Designing a minibinder against an anti-sigma factor antagonist

The target is an anti-sigma factor antagonist from Actinomycetota.

Target sequence: MMAGQHTHDPHPDRIVHGMDRQPLAFRSAQDADESSLAVAGEIDMSTAESFYEQARALIDSRTSMLVLDLGEVTFCDSLGVAALVRIYKHAIAAGCRLRLTNLRSHVAHILEISGLDQVFEVEPA

Starting binder: MTPAERFLVDHLAELDRNIEIEKTKAANSGGIMGMMHARIVRTLKKLKALTQAELAAERRANA

Folding the sequences together gives this model.
């Protein structure tokens, strides 16, 4: 058994992992009433739900601000934008502000053509 | 209307506006540029359908 592997690894996990060459990765932090989520990888049909769930989990009644750092997002399609819409809806319902940071040009572009560039608070790069 | 529902309604209106803009660009462009604008229209229509579903879900939750 290779060192450091989980006890039930893993042909299925490795196959799924190999088919998701750029899986979505998350780093979260919380400081006072602000939560942050750094997102890396591709936001598409296979990952958009995971993105929504991770962000939603950081919004509770104490959270006044959620910051999404999208600087390592390498791909985002309509499903990724739809996930952002769902996150924003949830934030509004909870009285939580949503701020996006470090947008790459392709994310900024799809937000612009979607009419969301004036809706989301976006910090300049 | 709740703030969340208002946001979704406003976003659908903006999507409709932007779809028409991109349709016009596609009709006025040839070749690769026309195909690019047509692809943007398809992308926005998919986002519109997803947003419509989200609005319906929001209205059910508020009913």

Every structure and effect described here is a computational prediction, and none has been confirmed by experiment.

1. The first mutant changes F to M at position 7, in the binder's first helix, where the ring lies against target V85, Y88, I92, L116 and V119. The thing to know is that this edit greatly weakens the predicted interaction. No reliable bound arrangement emerges, probably because a thin, flexible methionine cannot cover this broad hydrophobic patch as a ring does.

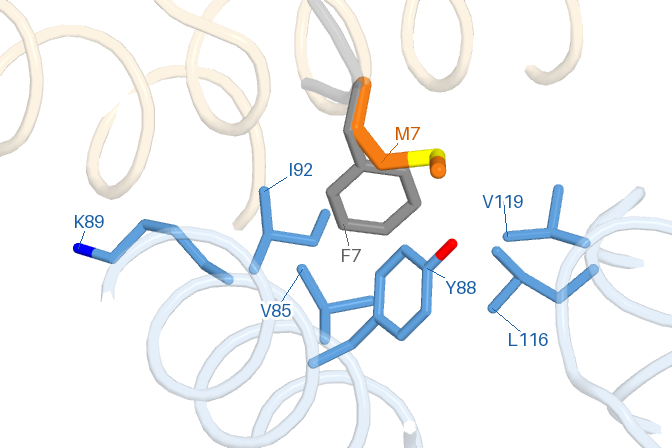
F to M at position 7, overlaid on the earlier design's pose near V85, Y88, K89, I92, L116 and V119, with the old side chain gray, the new one orange and target residues blue. In every panel, a dashed line is a polar contact in that particular model; only those that persist from model to model count as bonds in the text.

2. Near the start of that helix, P3 only grazes target I92. As for P to F at position 3, the binder is predicted to hold the target more loosely. The new ring does settle against I92, but binder F7 loses that residue and binder E54 loses its salt bridge to target R86. The added contact seems to come at the expense of better ones.

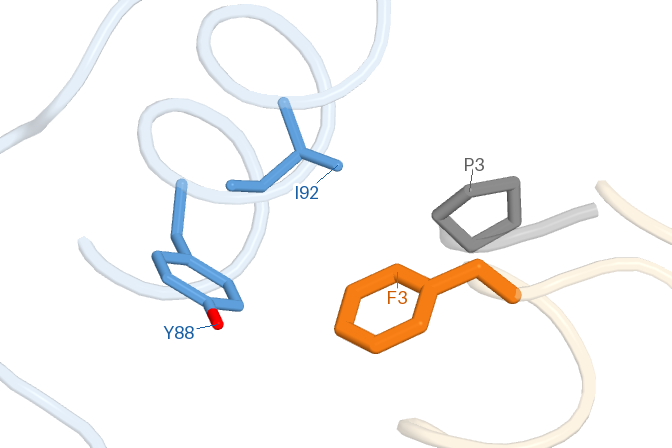
P to F at position 3, with target Y88 and I92.

3. Next is L to V at position 50, in the second helix, where the leucine rests on target L79 and A82. The binder bearing this edit is predicted to engage the target far less tightly than the best design so far, still the starting one. It has no dependable docking, which suggests that valine, shorter and less comfortable in a helix, is a poor substitute.

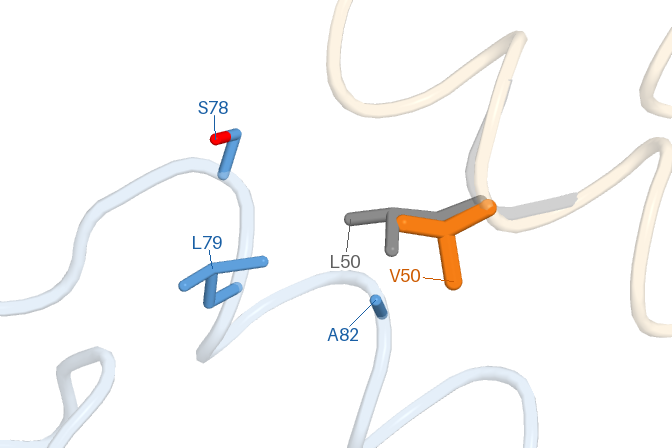
L to V at position 50, with target S78, L79 and A82.

4. Binder A4 sits against target K89. If we change A to D at position 4, the predicted result is severely impaired binding, with no credible placement on the target. One might expect aspartate to pair with the lysine, but the spot may be too tight for a larger, charged group that must shed water to fit.

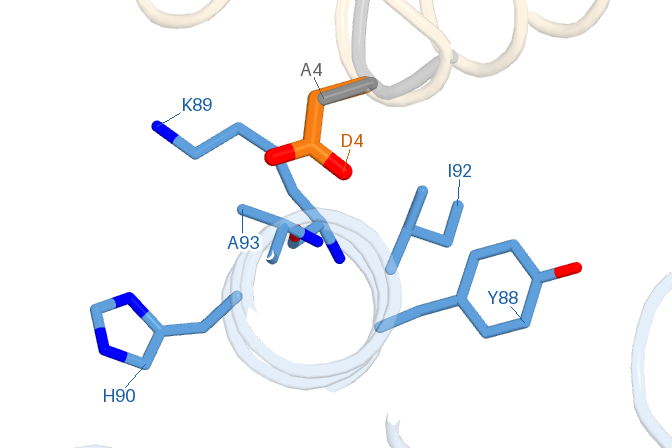
A to D at position 4, overlaid on the earlier design's pose near target Y88, K89, H90, I92 and A93.

5. E54, in the binder's second helix, lies against target R86 and K89 and forms salt bridges with both. The mutant with E to D at position 54 is predicted to bind much worse. No trustworthy complex is left to inspect, but since the charge is unchanged, I suspect the shorter side chain cannot reach both partners.

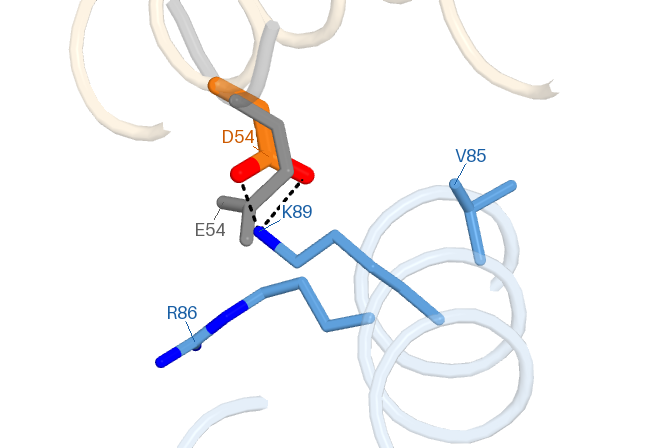
E to D at position 54, with target V85, R86 and K89.

6. We return to the leucine that covers target L79 and A82, with L to S at position 50. Compared with the best design so far, this binder shows a large loss of predicted affinity. Its position on the target is uncertain, and a small, polar serine presumably leaves that hydrophobic surface uncovered.

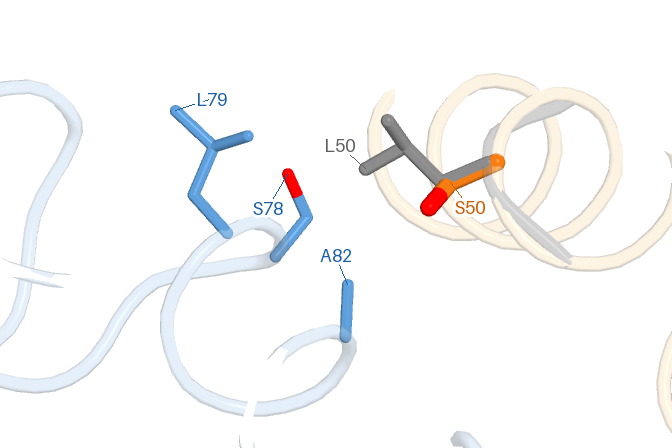
L to S at position 50, overlaid on the earlier design's pose near target S78, L79 and A82.

7. In the first helix, N18 makes a hydrogen bond to the backbone of target I113. What matters about N to Y at position 18 is that it sharply weakens the predicted interaction. The binder finds no convincing pose. Tyrosine is probably too long and bulky to replace a compact amide so close to the target's main chain.

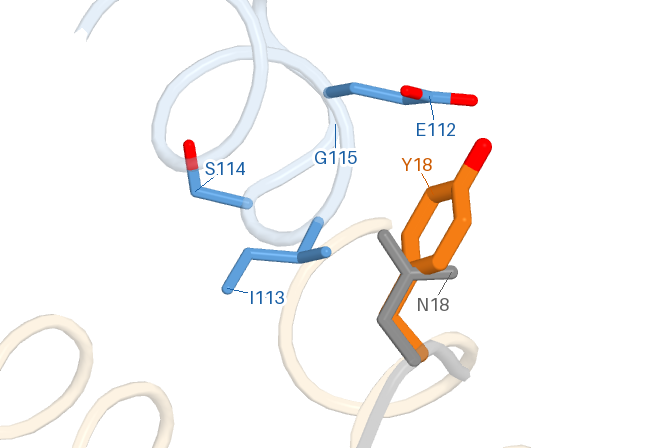
N to Y at position 18, with target E112, I113, S114 and G115.

8. R39, in the binder's second helix, has no lasting contact with the target. With R to H at position 39, the binder is predicted to hold on more tightly, and it becomes the best design so far. The histidine makes no steady contact either, so the contacts do not explain the gain.

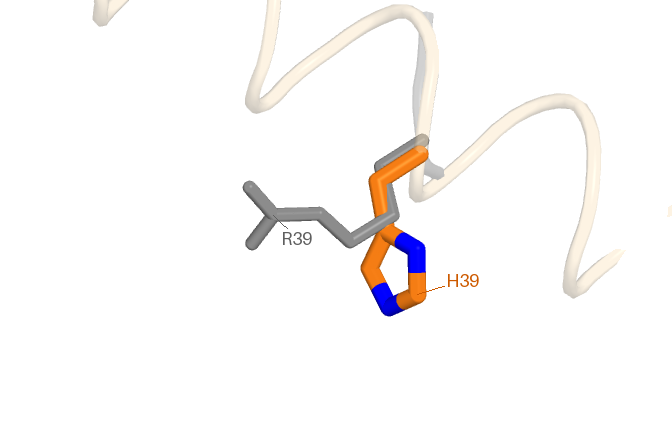
R to H at position 39, with no target residue near enough to draw.

9. Keeping H39, this mutant changes H to F at position 11, where the first-helix histidine touches target L116 and hydrogen bonds to the backbone of S114. The binder is predicted to engage the target far more tightly, and the edit is carried forward. F11 gives up the hydrogen bond but lies against V85, S114 and L116. Target S114 also gains a contact from binder L44 and a backbone hydrogen bond from binder N18. A nonpolar ring likely suits the hydrophobic surface of V85 and L116 better than a polar one.

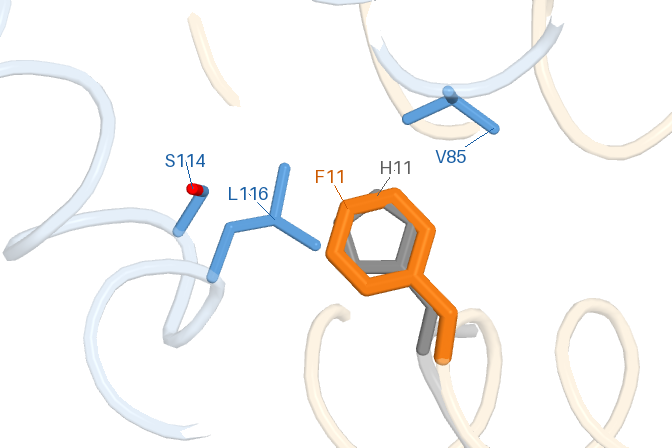
H to F at position 11, with target V85, S114 and L116.

10. One turn along, E14 now only brushes target S114 and G115. If we change E to R at position 14, the prediction is improved binding, and this edit joins H39 and F11 in the best design so far. R14 rests on G115, in a target loop, and binder F7 picks up target K89, although binder N18 loses its recent hydrogen bond to S114. The long arginine may lie well across the exposed glycine backbone, but no new salt bridge appears.

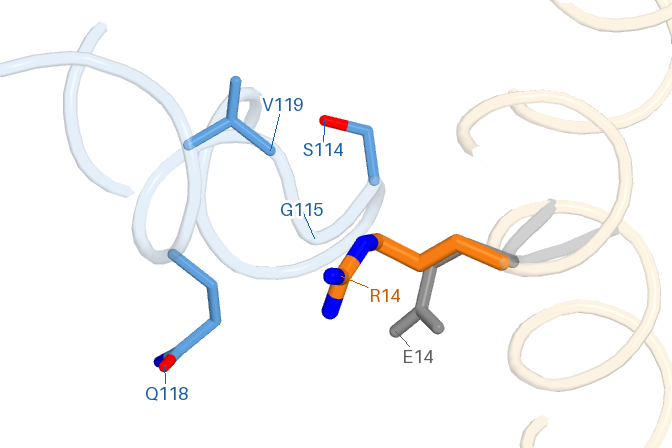
E to R at position 14, with target S114, G115, Q118 and V119.

11. L to V at position 50 comes up again in this newer background, where the leucine still touches target L79 and A82. The mutant is predicted to bind worse, though the penalty is smaller than before. V50 keeps A82 but loses L79, which supports the idea that valine is too short.

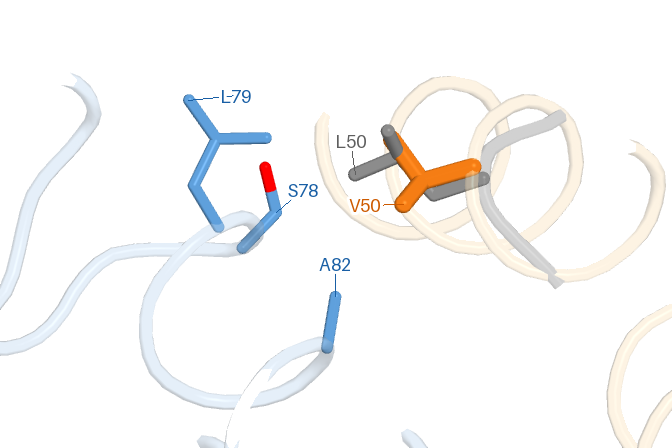
L to V at position 50 in the updated binder, with target S78, L79 and A82.

12. Binder F11 contacts target V85, S114 and L116, and F to H at position 11 restores the original residue. Against the best design so far, this binder shows a loss of predicted affinity. The histidine touches the same residues, without its original hydrogen bond. The preference for phenylalanine therefore seems to come from its hydrophobic character more than from which neighbors it reaches.

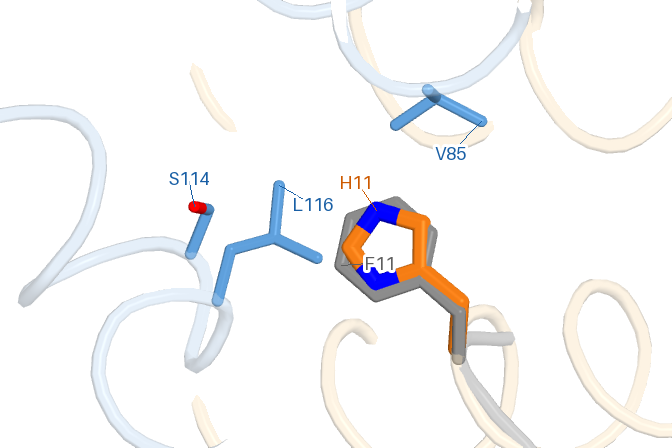
F to H at position 11, with target V85, S114 and L116.

13. K46, in the second helix, leans on target S78. The point about K to D at position 46 is that it leaves the predicted interaction about the same, and the lysine stays. D46 hardly reaches S78, and binder F7 slips off target K89. Since even a charge reversal is tolerated, the S78 contact probably contributes little.

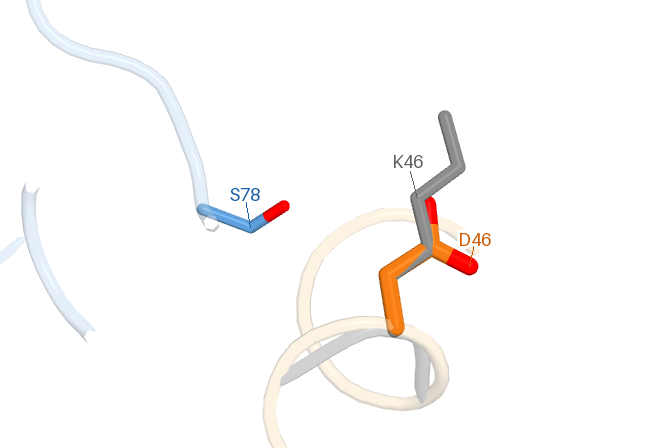
K to D at position 46, with target S78.

14. The next edit, E to H at position 54, replaces the glutamate that bridges target R86 and K89. Here the binder is predicted to hold the target much more loosely. H54 still touches R86, but both salt bridges are gone, and binder R14 leaves target G115. Taken with the aspartate mutant, this suggests that the position needs both negative charge and reach.

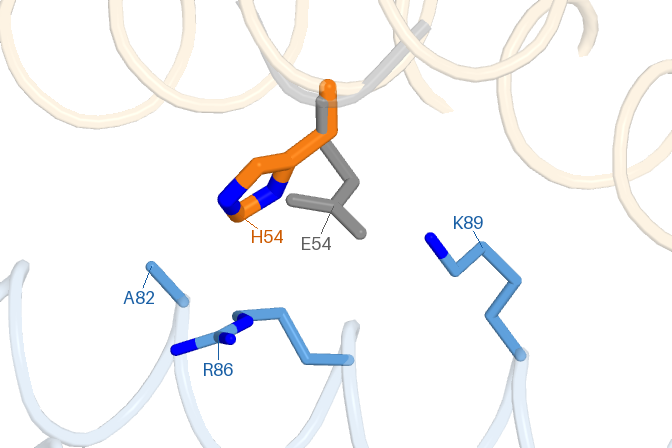
E to H at position 54, with target A82, R86 and K89.

15. Binder F7 now spans target V85, Y88, K89, I92, L116 and V119. The binder bearing F to L at position 7 is predicted to engage the target far less tightly than the best design so far. L7 keeps Y88, K89 and I92 but loses V85, L116 and V119, and binder L8 comes off K89. New contacts from binder R14 to target V119 and binder K46 to target L79 do not compensate. As with methionine, hydrophobicity alone seems insufficient without the breadth of the ring.

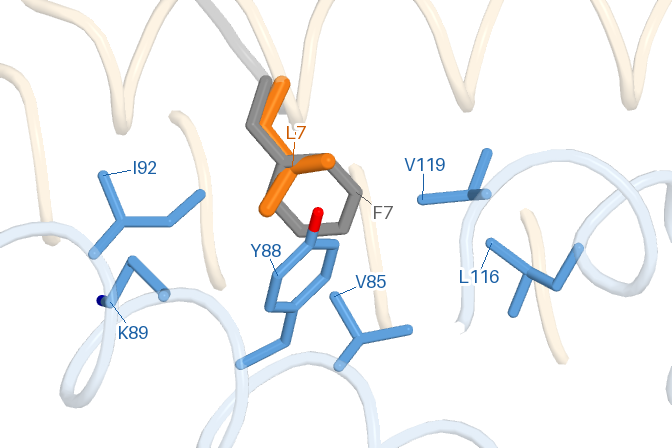
F to L at position 7, with target V85, Y88, K89, I92, L116 and V119.

16. In the second helix, I40 sits on target I113. If we change I to V at position 40, the prediction is essentially no change in binding, and the isoleucine is retained. V40 still meets I113, so the missing methyl group appears dispensable. Binder F7 again loses target K89 at no evident cost.

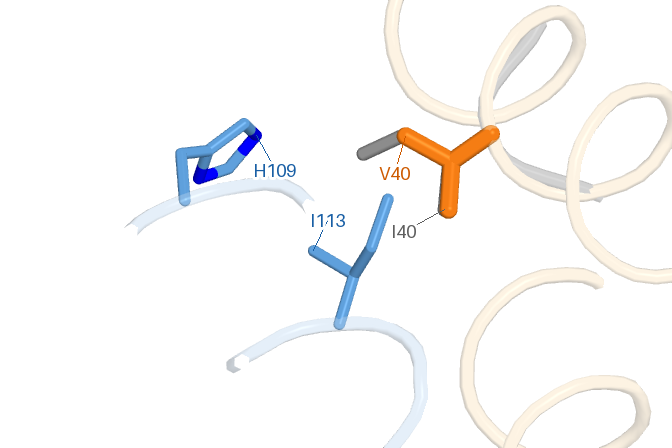
I to V at position 40, with target H109 and I113.

17. L to F at position 50 puts an aromatic ring where leucine contacts target L79 and A82. This mutant is predicted to bind worse and is not kept. F50 holds A82 and touches R86, but loses L79. With valine and serine also disfavored, the site appears to select for leucine's shape, which extra bulk does not replace.

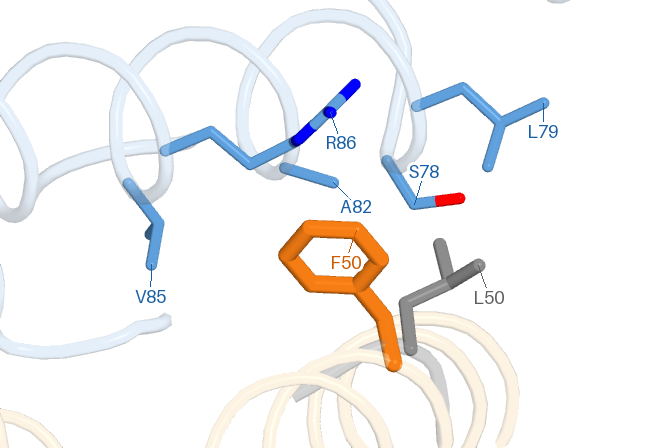
L to F at position 50, with target S78, L79, A82, V85 and R86.

The best design overall comes from mutant 10 and carries H to F at position 11, E to R at position 14 and R to H at position 39. It is predicted to bind far better than the starting binder, with a confidently modelled interface.

Final binder: MTPAERFLVDFLARLDRNIEIEKTKAANSGGIMGMMHAHIVRTLKKLKALTQAELAAERRANA

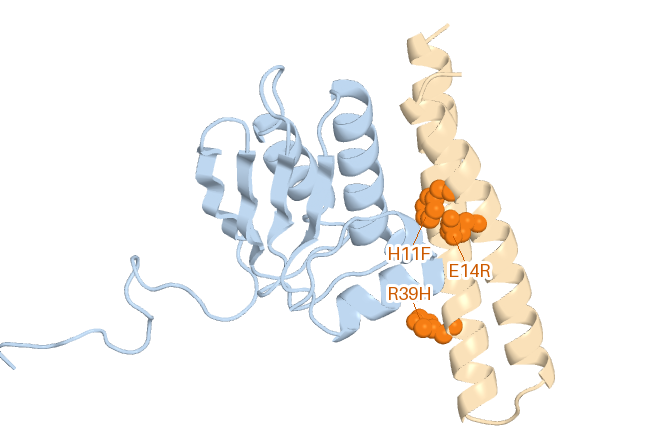
The whole final complex, with the target pale blue, the binder pale orange and the side chains that differ from the start as orange spheres.

For this target, the predictions favor phenylalanines at binder positions 7 and 11, covering the hydrophobic surface around target V85, Y88, I92, L116 and V119. On the second helix, they favor leucine at 50, reaching target L79 and A82, and glutamate at 54, pairing with target R86 and K89. Around this core they favor a small residue at 4, arginine over glutamate at 14, and asparagine at 18 for the backbone of target I113. Histidine at 39 helps for reasons that remain unclear, while position 40 tolerates valine and 46 tolerates aspartate. Binder L8, L15, L44, L47 and E58 also contact the target, but were never varied.

The predictions argue against replacing the ring at 7 with a nonaromatic chain, putting a polar ring at 11, shrinking or enlarging the leucine at 50, and shortening or neutralizing the acid at 54. They also disfavor bulky aromatics at 3 and 18, and aspartate at 4.